The target is an inhibitor I9 domain-containing protein from Agaricomycetes fungi. Its site is a face of strands bordered by loops, and the binder is a nanobody, numbered sequentially along its chain. All structures and effects described here come from modelling, and none has been checked by experiment.

Target sequence: MSTQSTACIVVFKDHATQDQIDRYAEQINGGGGAVTARYDSVLKGFAATLTASQLQSFQGDDIIQYIEPDQVITIAPPGSDVQ

Starting nanobody: QVQLVESGGGLVQAGDSLRLSCAASGRTSSIRLVAWFRQAPGKEREFVAAILWRAGLAYYADSVRGRFTISKDNAKNTVNLRMNSLKSEDTAIYYCAAAVRFPRDDGFGPDGWDYWGQGTQVTVSS

This is the structural model for those sequences.
Amino acid sequence: MSTQSTACIVVFKDHATQDQIDRYAEQINGGGGAVTARYDSVLKGFAATLTASQLQSFQGDDIIQYIEPDQVITIAPPGSDVQ
Amino acid sequence: QVQLVESGGGLVQAGDSLRLSCAASGRTSSIRLVAWFRQAPGKEREFVAAILWRAGLAYYADSVRGRFTISKDNAKNTVNLRMNSLKSEDTAIYYCAAAVRFPRDDGFGPDGWDYWGQGTQVTVSS
């Protein structure tokens, strides 16, 4: 399934508990994605491959601050795009 | 390629404030994070603060939390470090670094960063 998973960084809000974060990691690993790195020192979150369904679901969740693609992209300064 | 140029270092007294700037140029759209590191004589380079390039969310080492503020000026592609309540322990060469993907090291150690500036000296006298 060549395009069903997307490498992402998932950043949690400050009030997210370790139990909540662990449940997301378990859900990802058990549901066709994969957690590839965990962050707890500088920020709360993880690097993961997410299925399209997981990505869509997680973007609506209250305890998630931010999700972005974890792949190299090229975007020039404002007013140009060289990707 | 991305180029990073630091400025704003200098000699100040304990308790003073100082503002460092990191001007980014080149393929800046490839950047995911920018961070400030510092290296005191005889010590390893250590993480100070980071900012998510697109989201603008800021993160800090415990030793500077509450005293330092990292911010991004999108119009100038410049990342600033405002350093308040400076201490002699803050004396170091300060480096700006950029990563084109998130570092895999939880502590954001220096090995995961793709581009580095030349450094700017900050000296805090008592």
């Amino acid at each position: 399934m060549s395009t069903q998973s997307t490498a992402c960084i998932v950043v949690f809000k400050d009030h997210a508990t370790q139990d909540q974060i662990d449940r997301y990691a378990e859900q990802i690993n058990g549901g066709g994605g994969a957690v590839t790195a965990r962050y707890d020192s500088v920020l709360k979150g993880f690097a993961a491959t997410l299925t399209a369904s997981q990505l869509q679901s997680f973007q609506g969740d209250d305890i998630i601050q931010y999700i972005e693609p974890d792949q190299v992209i090229t975007i020039a300064p404002p007013g140009s795009d060289v990707q | 390629q991305v180029q990073l140029v630091e400025s704003g270092g200098g000699l100040v007294q304990a308790g003073d404030s100082l503002r460092l700037s990191c001007a980014a140029s080149g393929r800046t759209s490839s950047i995911r994070l920018v961070a400030w590191f510092r290296q005191a004589p005889g010590k390893e380079r250590e993480f100070v603060a980071a900012i998510l390039w697109r989201a603008g969310l800021a993160y800090y080492a415990d030793s500077v939390r509450g005293r330092f503020t990292i911010s991004k000026d999108n119009a100038k592609n410049t990342v600033n470090l405002r350093m308040n309540s400076l201490k002699s322990e803050d004396t170091a060469i300060y480096y700006c670094a950029a990563a084109v993907r998130f570092p895999r090291d939880d502590g954001f150690g220096p090995d995961g960063w793709d581009y580095w500036g030349q450094g700017t000296q900050v000296t805090v006298s008592s």

Each variant is compared with the parent sequence, the best design up to that point.

What happens when the nanobody takes L57→I in CDR2 and D106→I in CDR3?

Prediction: Computed binding goes down, and no reliable pose emerges. L57 originally rests against target Q65 and Y66, while D106 hydrogen-bonds to the backbone of target D40 and S41. An isoleucine side chain cannot make such bonds, though either substitution could be responsible.

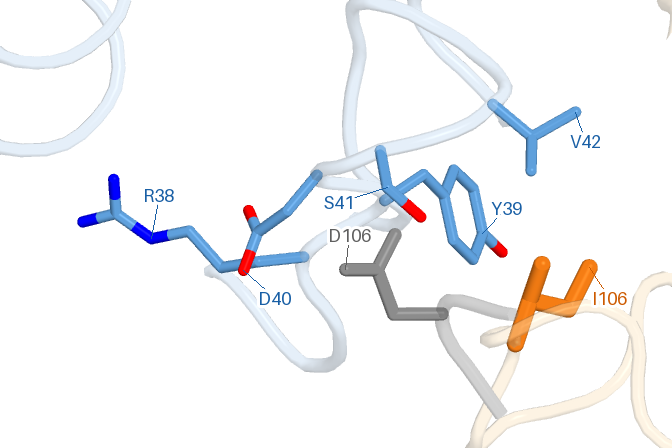
D106→I near target Y39, D40 and S41, with the old side chain gray, the new one orange and the target blue. Only one of the repeated predictions is pictured each time, with dashes for its possible hydrogen bonds; a bond that most other predictions lack is treated as absent in the text.

How about D106→L, paired with S30→T in CDR1?

Prediction: Predicted affinity falls, and the binder's placement is uncertain. S30 has no steady target contact to lose, so suspicion rests on again replacing the hydrogen-bonding aspartate with a hydrocarbon.

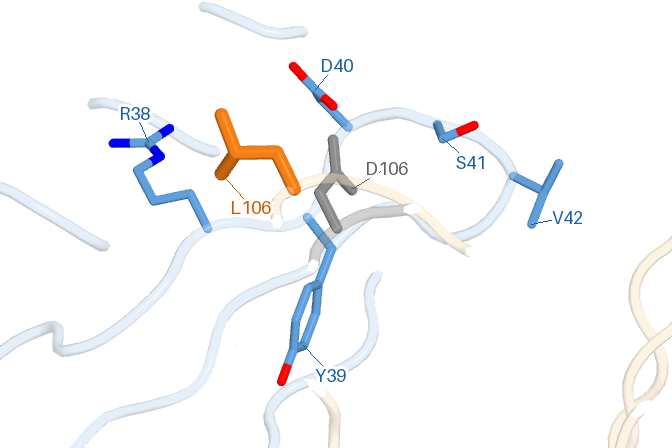
D106→L beside target Y39, D40 and S41.

What does Y59→R do in CDR2?

Prediction: It is predicted to destabilize the complex, leaving no dependable pose. The tyrosine lies against target V42 and L43, a greasy patch that probably suits a long, charged side chain poorly.

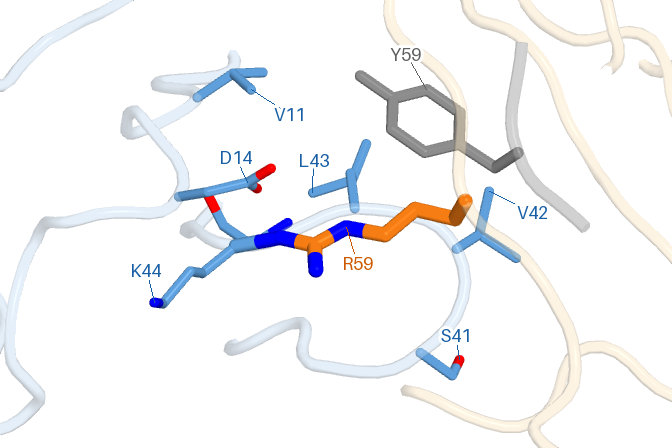
Y59→R near target V42 and L43.

Suppose we combine L52→G in CDR2 with R104→L in CDR3?

Prediction: Predicted binding is weaker. Glycine gives up the leucine's contact with target Y66, while position 104 only grazes the target with either side chain. The pose shifts and contacts form elsewhere, apparently without making up the loss.

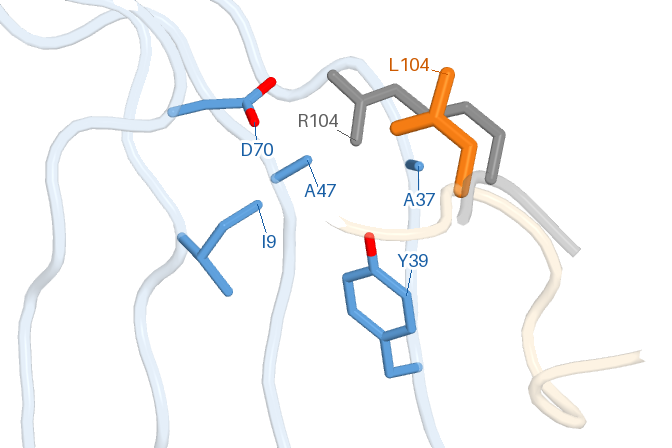
R104→L with target A37, Y39 and A47.

What follows from F102→W and R104→E, both in CDR3?

Prediction: Predicted affinity rises, and this becomes the parent sequence. Tryptophan keeps the phenylalanine's contacts with target I9 and E68, and adds packing and a hydrogen bond with D70, plausibly through its larger ring and NH group. E104 merely brushes target A37. As the pose shifts, binder R32 moves its salt bridge from target E68 to D70, and binder R54 meets E68. The two substitutions cannot be credited separately.

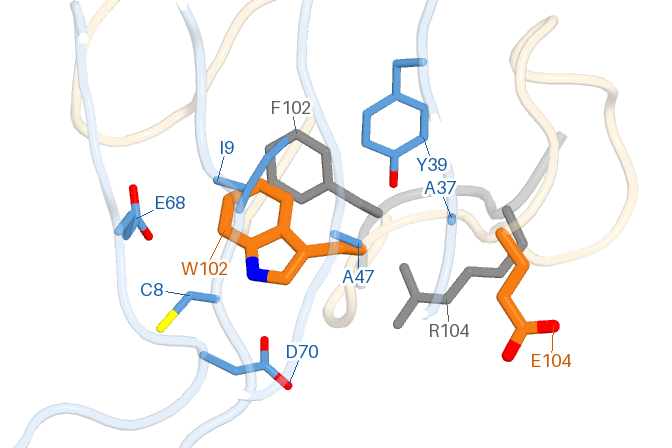
F102→W and R104→E among target I9, A37, E68 and D70.

And Y59→G together with D105→I in CDR3?

Prediction: Computed binding goes up, so both are carried forward. Neither new residue touches much, but binder Y60 gains a backbone-to-backbone hydrogen bond with target V42, and binder L52 and L57 reach target I9 and V11. Removing the ring may let the binder settle closer, which bulky arginine would not allow, although I105 may also contribute.

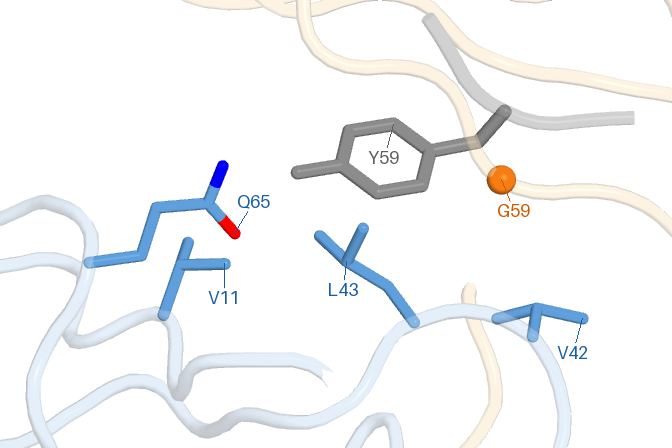
Y59→G near target V11, V42 and L43.

Where do R101→G and F108→H take CDR3?

Prediction: Predicted binding is much weaker. R101 only skims target D70, but F108 lies on target Y39, V42 and L43, and neither replacement holds a steady contact. Histidine is probably too polar for that patch, and glycine may also loosen the loop.

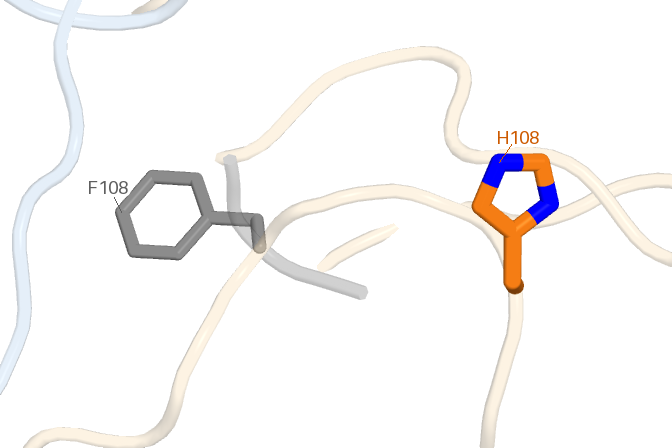
F108→H, with the old binder overlaid on the new pose and no target residue near enough to draw.

What is the effect of R54→P in CDR2?

Prediction: Computed binding goes down sharply. In this parent sequence, R54 forms a salt bridge with target E68. Proline still touches E68 but has no charge and may distort the loop; binder L57 also leaves target V11.

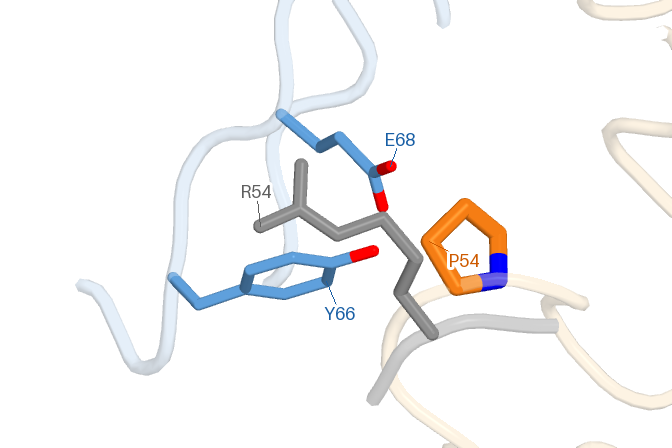
R54→P beside target Y66 and E68.

How does CDR2 respond to L52→E with G59→A?

Prediction: The pair is predicted to destabilize the complex severely, and no trustworthy pose is found. L52 covers target I9 and Y66, where burying a carboxylate would likely be costly. Alanine might also crowd target V42 and L43.

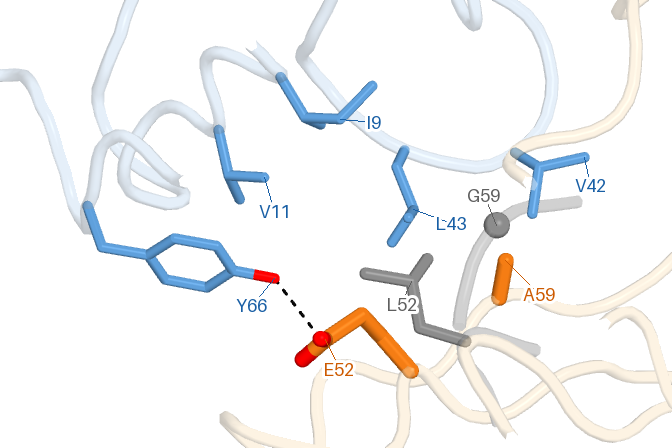
L52→E and G59→A with target I9, V42, L43 and Y66.

What if CDR1 takes R32→Y and CDR2 takes L57→N?

Prediction: Predicted affinity falls steeply. Tyrosine trades the salt bridge with target D70 for contacts with Q71. Polar asparagine retains only glancing contacts where leucine sat against target V11, Q65 and Y66. The pose moves, and binder Y60 loses its backbone bond to target V42. Either substitution could explain the drop.

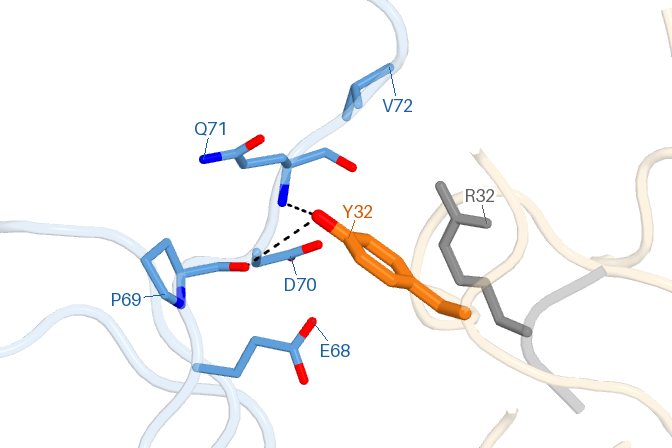
R32→Y near target D70 and Q71.

What comes of P103→M in CDR3?

Prediction: Predicted binding is far weaker. The proline's backbone hydrogen-bonds to target Y39, whereas methionine only brushes T36, and binder D106 lets go of target R38. The rigid proline probably holds the loop in shape.

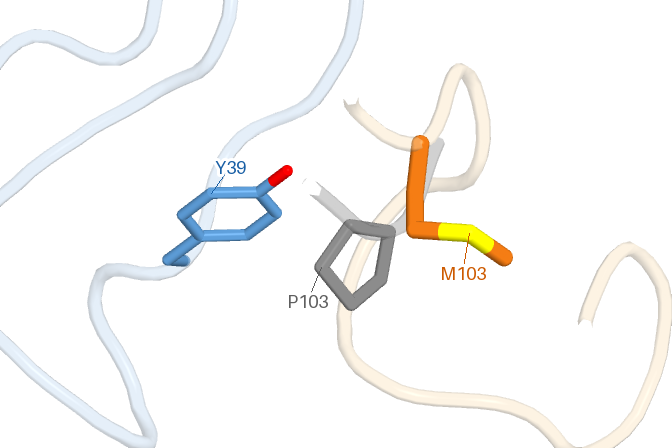
P103→M beside target Y39.

How does F108→L fare?

Prediction: It is predicted to stabilize the complex and joins the parent sequence. Leucine contacts the same target residues, Y39, V42 and L43, while binder L52 now also reaches L43. A smaller side chain that stays hydrophobic may simply fit better.

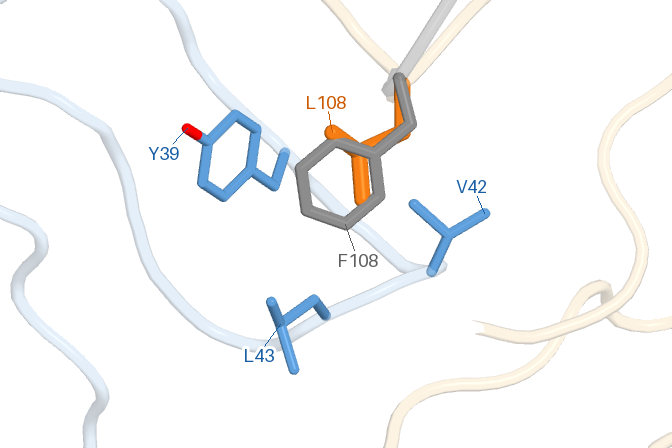
F108→L with target Y39, V42 and L43.

What does L57→I do by itself?

Prediction: Computed binding is about unchanged, and leucine stays. Both isomers lie against target V11, Q65 and Y66. Binder L52 and L108 lose contact with target L43, at no evident cost.

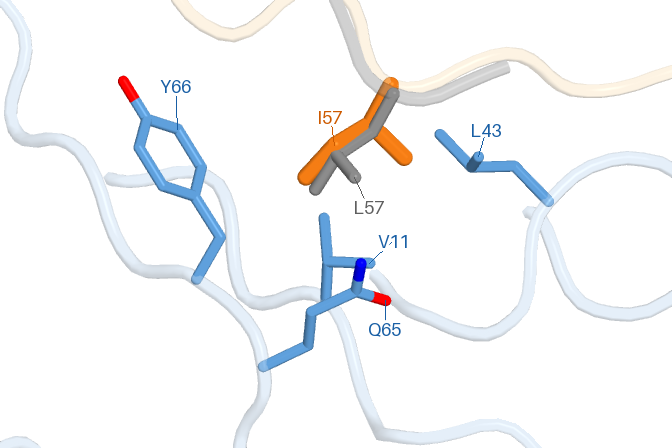
L57→I near target V11, Q65 and Y66.

Now, what of A55→P in CDR2 with P103→Y?

Prediction: Predicted affinity drops greatly. Position 55 still touches target Y66, but Y103 lies against target A7 and lacks the backbone bond to Y39. Binder G107 also loses its backbone bond to target R38. This echoes the methionine variant, though A55→P may share the blame.

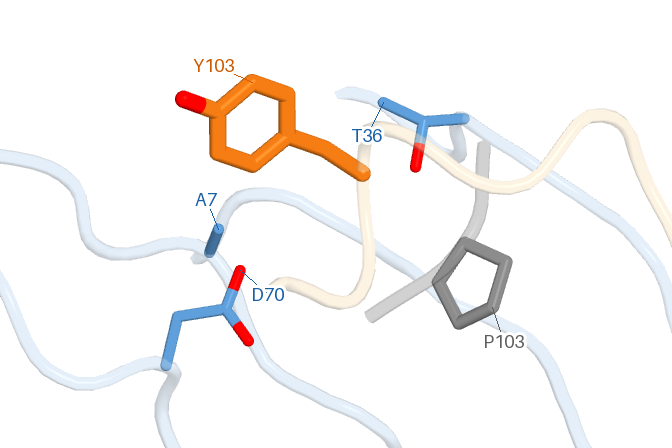
P103→Y near target A7, T36 and D70, with the old binder overlaid on the new pose.

What results from E104→K plus L108→V?

Prediction: Computed binding goes down a long way. Lysine scarcely meets target T36, on which glutamate rests. Valine only skims target S41 and V42, and may be too short to fill leucine's place. Binder Y60 and R65 lose their bonds to that loop's backbone. The charge reversal could matter too.

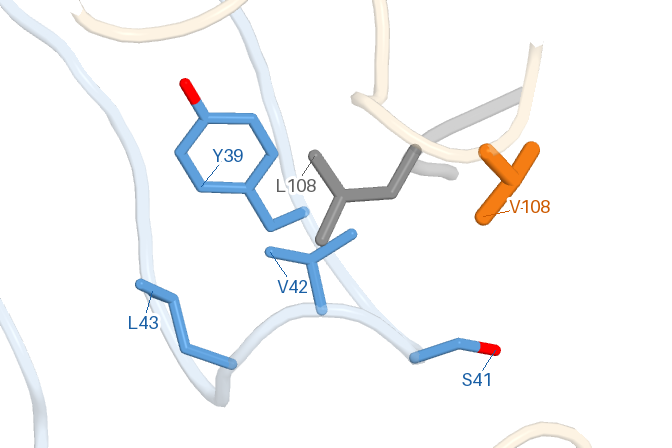
L108→V with target Y39, S41, V42 and L43.

How does G107→R in CDR3 compare?

Prediction: Predicted affinity holds roughly level, so glycine is kept. The backbone bond to target R38 survives, and arginine adds a salt bridge with target D40. The contacts do not explain why this brings no gain.

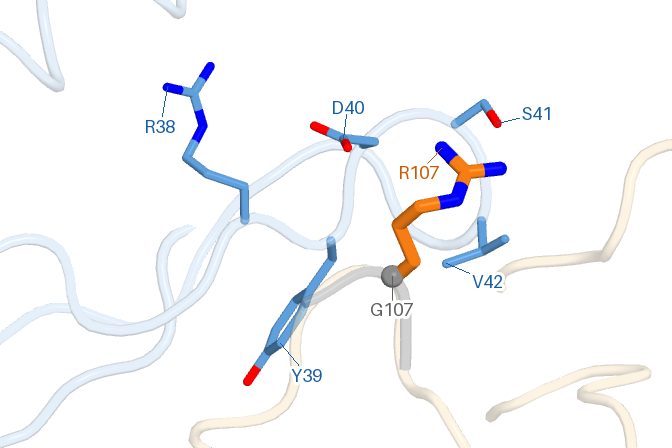
G107→R beside target R38 and D40.

And what about D106→G?

Prediction: This substitution is predicted to destabilize the complex greatly. Aspartate here hydrogen-bonds to the backbone of target R38; glycine makes no lasting contact, and binder G107 releases R38 as well. Like isoleucine and leucine, glycine lacks a polar side chain, which seems to be what anchors this stretch.

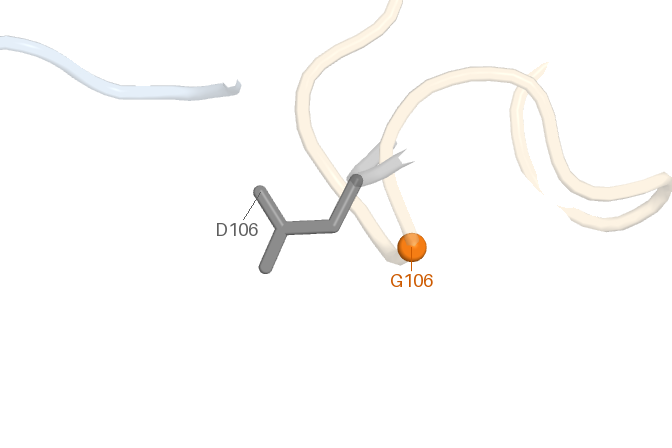
D106→G, with the old binder overlaid on the new pose and no target residue near enough to draw.

What happens with L52→P alongside L57→I?

Prediction: Predicted binding is much weaker, and the pose cannot be assigned with confidence. Since L57→I alone is neutral in this parent sequence, proline is the likely cause. It replaces a leucine spanning target I9, L43 and Y66, and may disrupt the backbone.

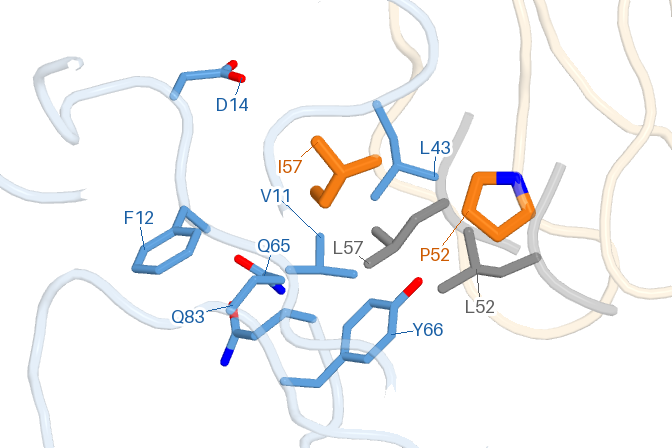
L52→P and L57→I near target V11, L43, Q65 and Y66.

The best design overall carries Y59→G, F102→W, R104→E, D105→I and F108→L. Its predicted binding is far stronger than that of the starting nanobody, and its interface is modelled with confidence.

Final nanobody: QVQLVESGGGLVQAGDSLRLSCAASGRTSSIRLVAWFRQAPGKEREFVAAILWRAGLAGYADSVRGRFTISKDNAKNTVNLRMNSLKSEDTAIYYCAAAVRWPEIDGLGPDGWDYWGQGTQVTVSS

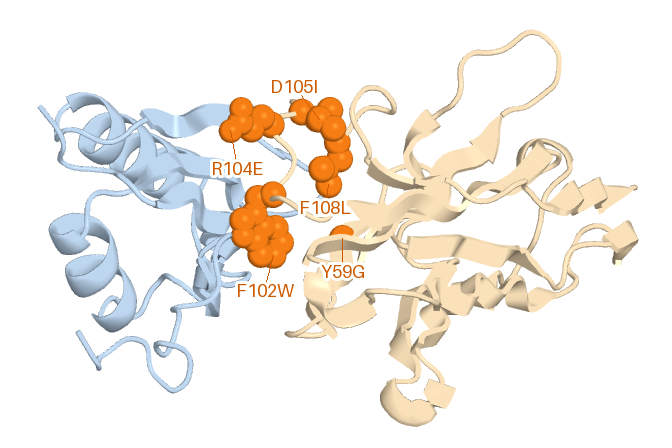
The final complex, with the target pale blue, the binder pale orange and side chains that differ from the start as orange spheres.

For this target, the predictions favor hydrophobic cover over I9, V11, Y39, V42, L43 and Y66. The binder supplies it with leucine at 52 and 108, leucine or isoleucine at 57, and framework F47. At the acidic edge, target E68 and D70, they favor binder W102 and the positive charges of R32 and R54, although the R54 salt bridge is not seen in the final model.

They also favor hydrogen bonds along target R38 to V42, made by binder P103, D106, G107, Y60 and R65, with glycine at 59 perhaps making room. They argue against replacing binder P103 or D106, against proline at 52 or 54, and, less directly, against polar or undersized residues over the hydrophobic patch.